The starting design is a 75-residue helical minibinder set against a bacterial cupin type-2 domain-containing protein.

Target: MSNRTNLIELASSLPQAWRSHIVGEAAGANFKVVRMDGNAYPNEQHPFNEALLVIEGQINLELDGDIVQVRSGEVVIVPAGTPHAVSEGSHGTLVIIDSAA

Starting design: SEKEREKMLKELMKKARELLEKYGLPFTESEEIFHYRTAKKFLERLAAGDPNARFKTVEEFVKYMERMVKLKAAQ

The two are predicted to dock like this:
């Protein structure tokens, strides 16, 4: 009997890259997983802080006009109101922690 | 100069508005903030002669800007 989920295997099974899948809720937040497929993703902005945690591969995060490379085992907290985008070459498994409400 | 950078920043923001309109997208506060910060950083790095800058010319930056707007429109 197991409540564990292998997030890397789950992400690789997702039919669409860059489309989050909610794994669950904890501490009032959604825990989501995304498969990154090397393609760029356009800018977006949220009214809440958002954690972008890379557990496999790398995200090339466009933040405040710079590229921030976030590698496996690293996390960036994108502050509320901060536009961000994803550059080409981002691959692997991204965990998103954001507002459940 | 700082004055030249301010003038060019205004021109790049006008270009961002034009590109968003061209691809049928509204010029929202979110788009304004994104394009402003991105253009400002580009111009700062260009003026500093940063060898690691993402873009070496205004033409390269405008091509990048259009690519990002096209991605947004394709969603």
């Amino acid at each position: 009997m197991s409540n564990r989920t292998n997030l890397i295997e789950l992400a690789s099974s997702l039919p669409q890259a860059w489309r989050s899948h909610i794994v669950g809720e904890a501490a009032g937040a959604n825990f989501k997983v995304v498969r990154m497929d090397g393609n760029a993703y356009p800018n977006e902005q949220h009214p809440f802080n958002e954690a972008l945690l890379v557990i496999e591969g790398q995200i090339n995060l466009e933040l405040d006009g710079d590229i921030v490379q976030v590698r496996s085992g690293e996390v960036v907290i994108v502050p509320a109101g901060t536009p961000h985008a994803v550059s080409e070459g981002s691959h692997g498994t991204l965990v998103i922690i954001d507002s459940a409400a | 100069s700082e004055k030249e950078r301010e003038k060019m920043l205004k021109e790049l923001m006008k270009k961002a508005r034009e590109l968003l309109e061209k691809y049928g997208l509204p010029f929202t506060e979110s788009e304004e903030i994104f394009h402003y910060r991105t253009a400002k950083k580009f111009l700062e790095r260009l003026a500093a002669g940063d060898p690691n800058a993402r873009f070496k010319t205004v033409e390269e930056f405008v091509k990048y800007m259009e690519r990002m707007v096209k991605l947004k429109a394709a969603q």

All structures and outcomes here come from computation, not experiment.

The binder's second helix lies across target Asn43, Pro83 and Asp64 to Asp66. Its third helix covers target Pro42, while binder Arg54 and Tyr64 meet target Glu62. Each trial edits the parent sequence, the best binder so far.

## Trial 1

Glu31 and Phe34 contact target Asn43, Lys41 touches target Asp66, and Arg54 pairs with target Glu62. What happens to predicted affinity with glutamate 31 to glutamine, phenylalanine 34 to serine, lysine 41 to histidine and arginine 54 to tyrosine?

Prediction: It falls sharply, and no reliable pose emerges. Losing both aromatic packing and a salt bridge may be responsible.

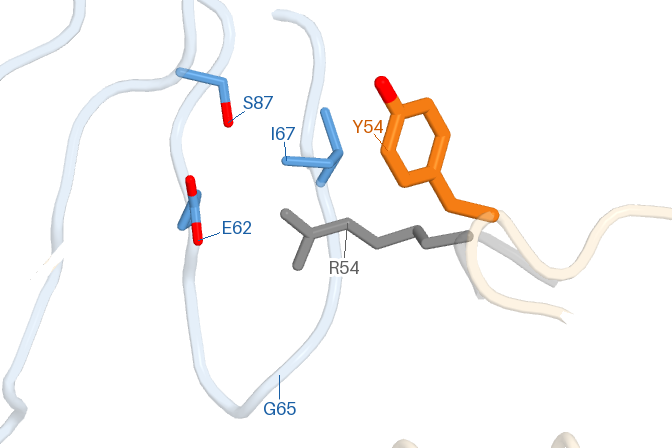
Arginine 54 to tyrosine on the parent's pose, with old side chain gray, new orange, and target residues, including Glu62 and Ile67, blue. Only one of the repeated predictions is pictured each time, with dashes for its possible hydrogen bonds; only those that persist from model to model count as bonds in the text.

## Trial 2

Thr38 touches target Gly65; Lys72 rests on target Pro42 and hydrogen-bonds to the neighbouring Asn43 backbone. Is modelled binding tighter or looser with threonine 38 to asparagine and lysine 72 to histidine?

Prediction: Much looser, with placement uncertain. Histidine may be too short to reach that backbone.

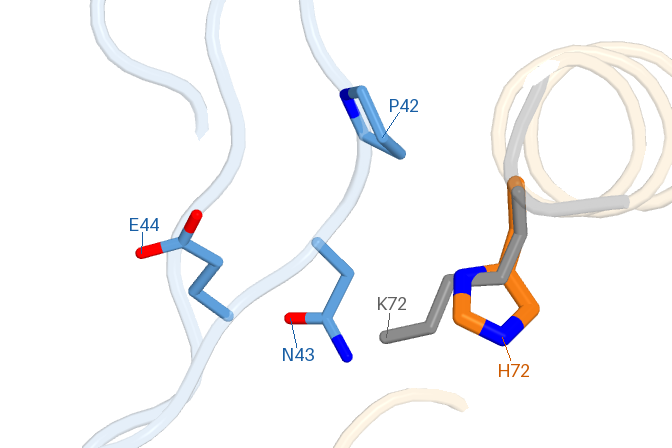
Lysine 72 to histidine beside target Pro42 and Asn43.

## Trial 3

Ile33 touches target Pro83 and Arg45 pairs with target Asp66; Lys7 and Tyr36 lack lasting contacts. True or false: lysine 7 to arginine, isoleucine 33 to threonine, tyrosine 36 to glycine and arginine 45 to lysine weaken predicted binding.

Prediction: False, it strengthens, and this becomes the parent sequence. Thr33 and Lys45 keep their predecessors' contacts. Binder Arg37, Thr38 and Arg54 gain target Pro83, Asp64 and the Gly65 backbone, respectively, while binder Phe34 and Lys41 lose some packing. The helix may settle differently, though no single edit can be credited.

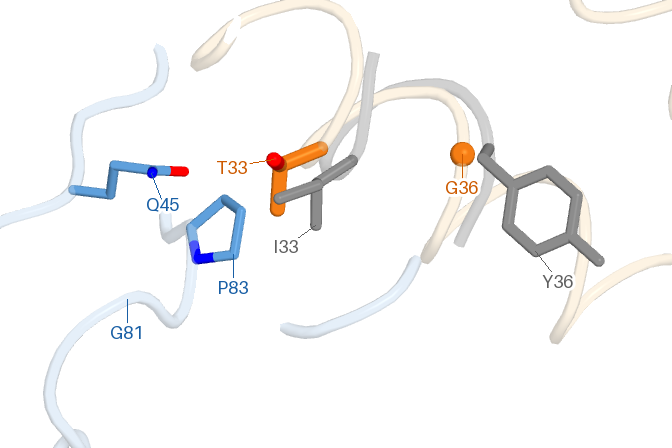
Isoleucine 33 to threonine and tyrosine 36 to glycine, with target Gln45 and Pro83.

## Trial 4

Neither Glu11 nor Thr28 consistently touches the target. Do glutamate 11 to lysine and threonine 28 to aspartate leave less predicted affinity than the parent sequence has?

Prediction: Yes, far less, with no dependable pose. Interface contacts do not explain this.

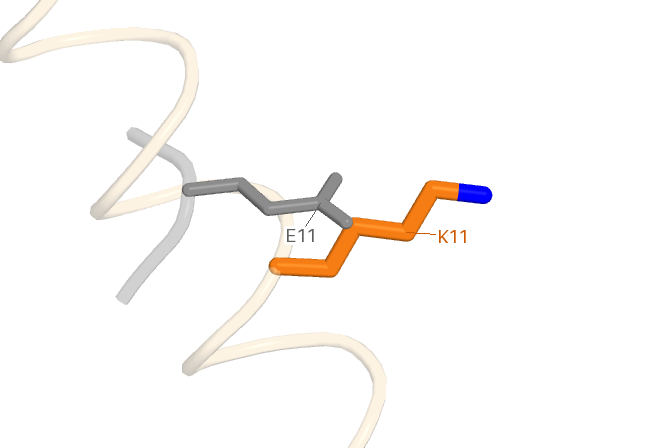
Glutamate 11 to lysine on the parent's pose, with no target residue nearby.

## Trial 5

Ser30, Phe34, Arg37 and Arg54 contact target Gln45, Pro83, Asp64 and Glu62, respectively. How does computed affinity respond to serine 30 to tyrosine, phenylalanine 34 to threonine, arginine 37 to asparagine and arginine 54 to threonine?

Prediction: It drops steeply, leaving the pose unresolved. Neutral replacements cannot keep the arginines' salt bridges, which probably contributes.

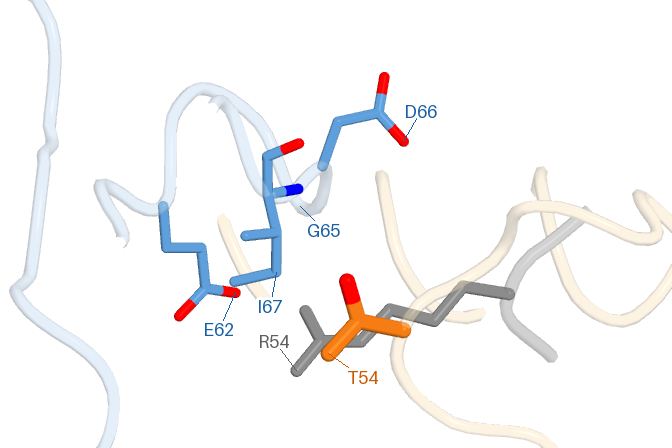
Arginine 54 to threonine near target Glu62 and Ile67.

## Trial 6

Asn52 and Lys63 have no regular target partners. Is predicted binding tighter or looser with asparagine 52 to threonine and lysine 63 to alanine?

Prediction: Neither; it roughly matches the parent sequence, which stays. The new residues also lack partners, and packing shifts along the binder's second helix apparently matter little.

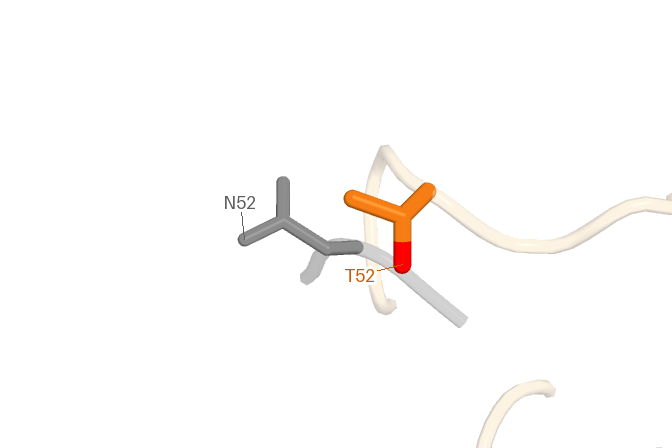
Asparagine 52 to threonine, with no target residue nearby.

## Trial 7

Thr33, Phe34 and Arg37 gather around target Pro83, and Leu71 covers target Ala40 to Pro42. True or false: threonine 33 to phenylalanine, phenylalanine 34 to leucine, arginine 37 to lysine and leucine 71 to arginine weaken modelled binding.

Prediction: True, greatly, and no clear pose remains. Reshaped packing and a new charge may fit poorly against the target's nonpolar proline rings.

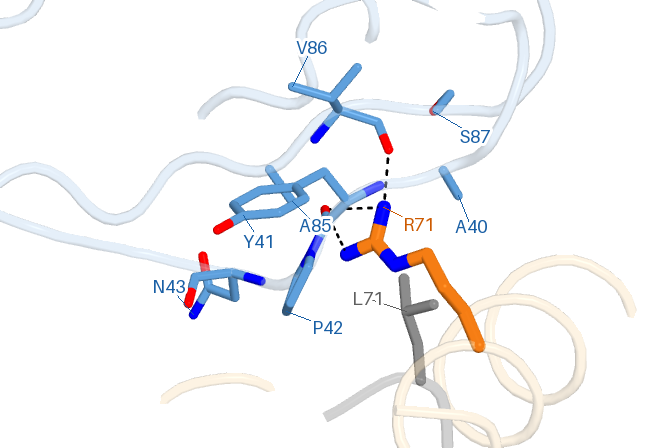
Leucine 71 to arginine near target Ala40, Tyr41 and Pro42.

## Trial 8

Arg54 pairs with target Glu62, Leu71 and Lys72 touch target Pro42, and Arg67 lacks a steady partner. Is less affinity expected with arginine 54 to alanine, arginine 67 to glutamine, leucine 71 to glutamine and lysine 72 to arginine?

Prediction: Yes, much less, with the pose in doubt. Removing a salt bridge while making a nonpolar contact polar is a plausible cause.

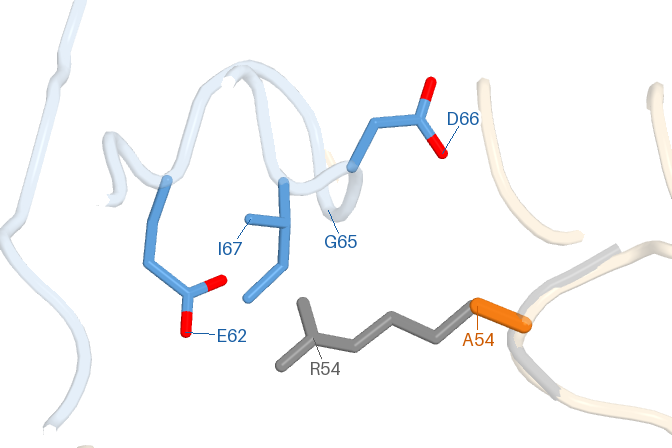
Arginine 54 to alanine on the parent's pose, near target Glu62 and Ile67.

## Trial 9

Phe34 and Lys72 contact target Asn43; Arg54 and Tyr64 hold target Glu62. What happens to predicted affinity with phenylalanine 34 to aspartate, arginine 54 to histidine, tyrosine 64 to arginine and lysine 72 to arginine?

Prediction: It falls heavily, without a trustworthy pose. Among several possible causes, aspartate puts a charge where a hydrophobic ring sat.

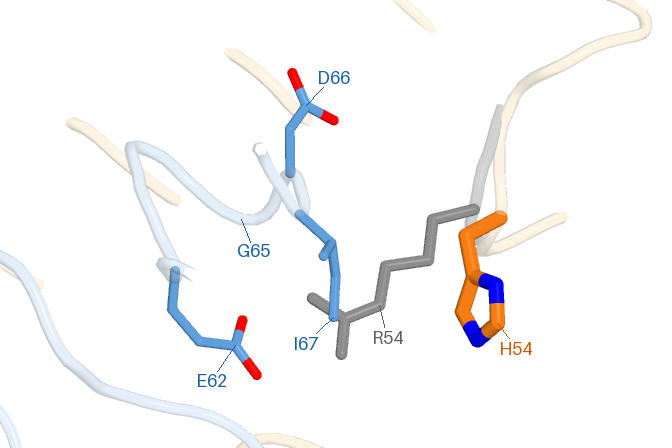
Arginine 54 to histidine on the parent's pose, near target Glu62 and Gly65.

## Trial 10

Tyr64 hydrogen-bonds to target Glu62, Met68 grazes target Ala85, and Leu71 and Lys72 cover target Pro42. Is computed binding tighter or looser with tyrosine 64 to arginine, methionine 68 to lysine, leucine 71 to methionine and lysine 72 to asparagine?

Prediction: Far looser, with no settled placement. The third helix probably loses its nonpolar fit and hydrogen bonds together.

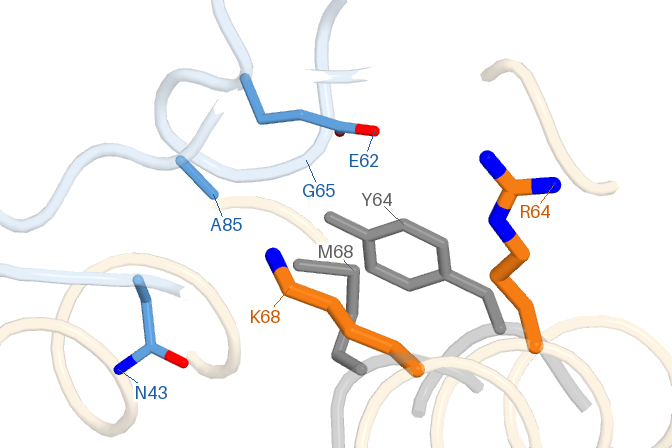
Tyrosine 64 to arginine and methionine 68 to lysine on the parent's pose, near target Glu62 and Ala85.

## Trial 11

Arg54 and Tyr64 share target Glu62. True or false: arginine 54 to tyrosine and tyrosine 64 to asparagine weaken predicted binding.

Prediction: True, severely, and the pose is unreliable. That target carboxylate likely needs a positive partner, a long-reaching hydroxyl, or both.

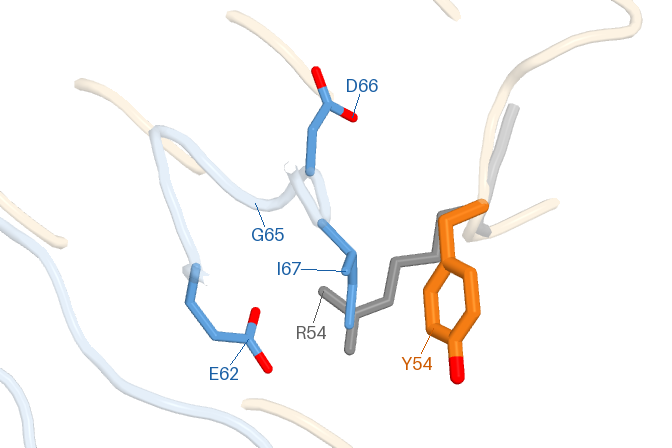
Arginine 54 to tyrosine on the parent's pose, near target Glu62 and Ile67.

## Trial 12

Pro51 and Phe61 make no sustained target contact. Do proline 51 to lysine and phenylalanine 61 to valine leave less modelled affinity?

Prediction: No, the variant holds more and becomes the parent sequence. Neither new residue engages the target, but binder Phe55 now meets target Gly65, while binder Thr38 leaves target Asp64. The benefit may come indirectly, through a repositioned binder loop.

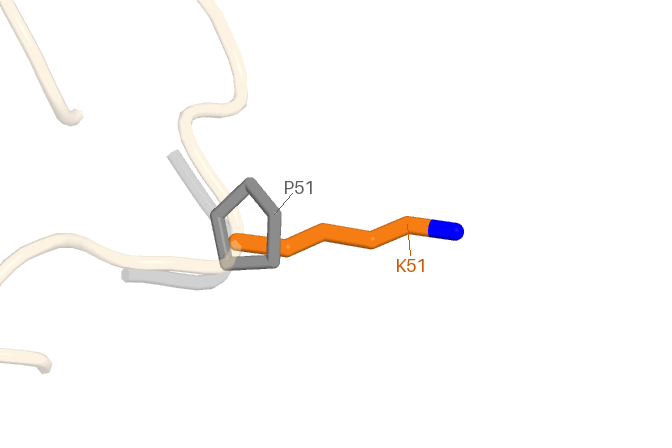
Proline 51 to lysine, with no target residue nearby.

## Trial 13

Leu71 and Lys72 lie against target Pro42; His35 and Val62 lack steady partners. How does predicted affinity respond to histidine 35 to tyrosine, valine 62 to glutamate, leucine 71 to alanine and lysine 72 to alanine?

Prediction: It falls sharply. Ala71 only brushes target Ala40 and Pro42; Ala72 still touches that proline but loses the hydrogen bond to target Asn43. Second-helix contacts also rearrange. The alanines seem too short for this patch, though the other edits may contribute.

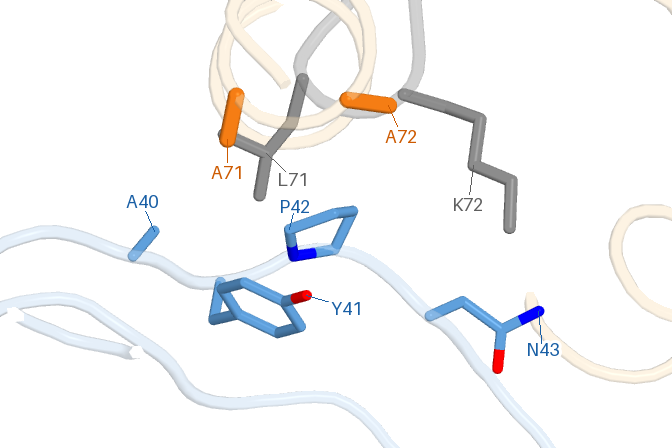
Leucine 71 and lysine 72 to alanine, beside target Ala40 through Asn43.

## Trial 14

Phe34 touches target Pro83, Arg37 and Lys45 pair with target Asp64 and Asp66, and Val58 has no regular contact. Is modelled binding tighter or looser with phenylalanine 34 to histidine, arginine 37 to lysine, lysine 45 to arginine and valine 58 to serine?

Prediction: Much looser, with no convincing pose. The positive charges survive, suggesting that shape and hydrophobicity matter too.

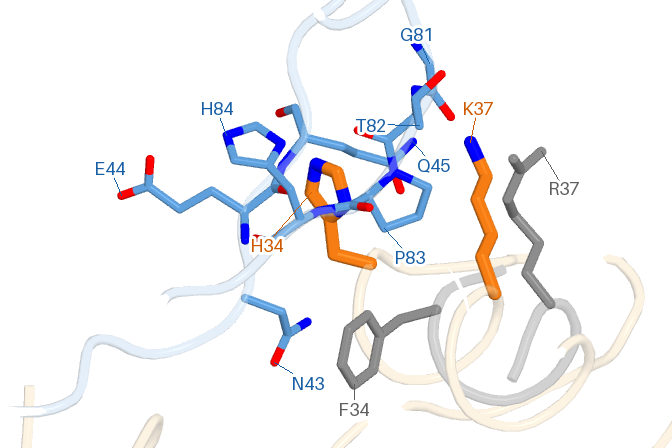
Phenylalanine 34 to histidine and arginine 37 to lysine on the parent's pose, near target Asn43 and Pro83.

## Trial 15

Neither Met8 nor Val58 steadily contacts the target. True or false: methionine 8 to glutamine and valine 58 to alanine weaken computed binding.

Prediction: True, by a wide margin, and placement is uncertain. The contacts offer no explanation; the binder's own hydrophobic packing may suffer.

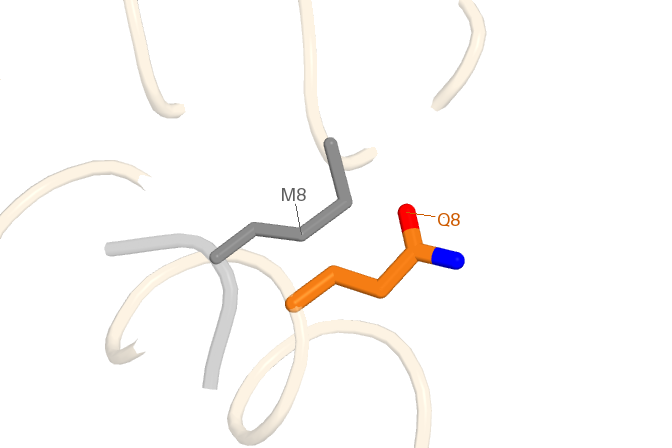
Methionine 8 to glutamine on the parent's pose, with no target residue nearby.

## Trial 16

Phe34 rests on target Asn43 and Pro83, and Lys72 bonds to that asparagine's backbone. Do phenylalanine 34 to asparagine and lysine 72 to glycine leave less predicted affinity?

Prediction: Yes, far less, with the pose unresolved. Both contacting helices probably lose packing, and glycine may also loosen the third helix.

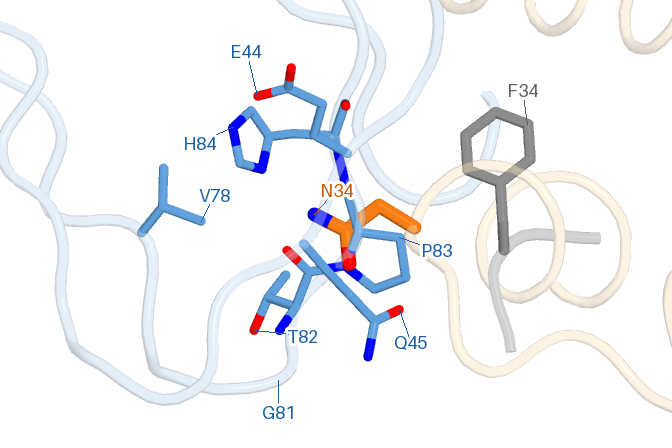
Phenylalanine 34 to asparagine on the parent's pose, near target Gln45 and Pro83.

## Trial 17

Phe34, Lys45, Arg54 and Phe55 contact target Pro83, Asp66, Glu62 and Gly65, respectively. What happens to modelled affinity with phenylalanine 34 to histidine, lysine 45 to isoleucine, arginine 54 to leucine and phenylalanine 55 to asparagine?

Prediction: It drops steeply, and no dependable pose emerges. Hydrocarbon side chains cannot pair with the target's acids, which likely adds to the cost of losing both phenyl rings.

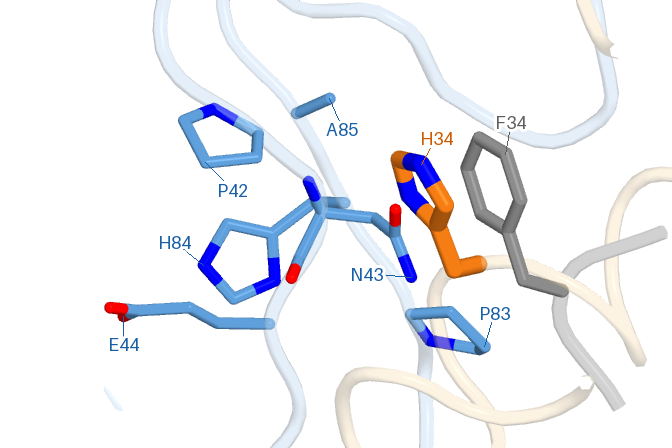
Phenylalanine 34 to histidine on the parent's pose, near target Asn43 and Pro83.

## What does this target want?

The best design overall carries the edits of trials 3 and 12: SEKERERMLKELMKKARELLEKYGLPFTESEETFHGRTAKKFLEKLAAGDKNARFKTVEEVVKYMERMVKLKAAQ

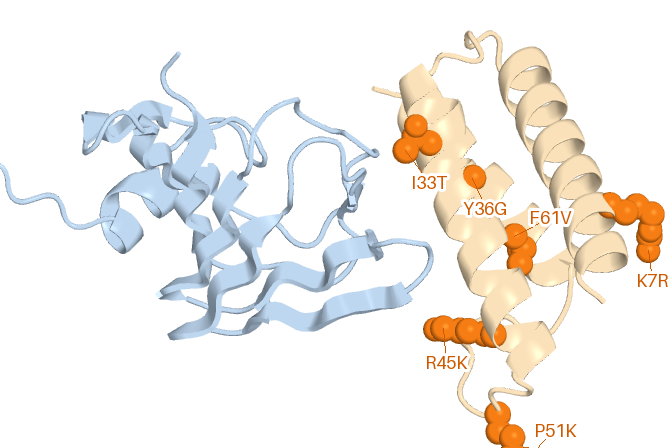
The final complex, with target pale blue, binder pale orange, and side chains differing from the start as orange spheres.

The predictions favor positive side chains facing the target's acids: binder Arg37, Lys45 and Arg54 against target Asp64, Asp66 and Glu62, with binder Tyr64 hydrogen-bonding to the last. They also favor nonpolar packing, with binder Phe34 on target Pro83, Phe55 on target Gly65 and Leu71 on target Pro42, plus a long donor, binder Lys72, reaching the target's Asn43 backbone.

They disfavor replacing binder Phe34, neutralizing Arg54, or shortening Tyr64, Leu71 and Lys72, although these edits always come in combination, so individual costs are unknown. Positions outside the interface also deserve care, since edits there can raise predicted affinity or sharply lower it.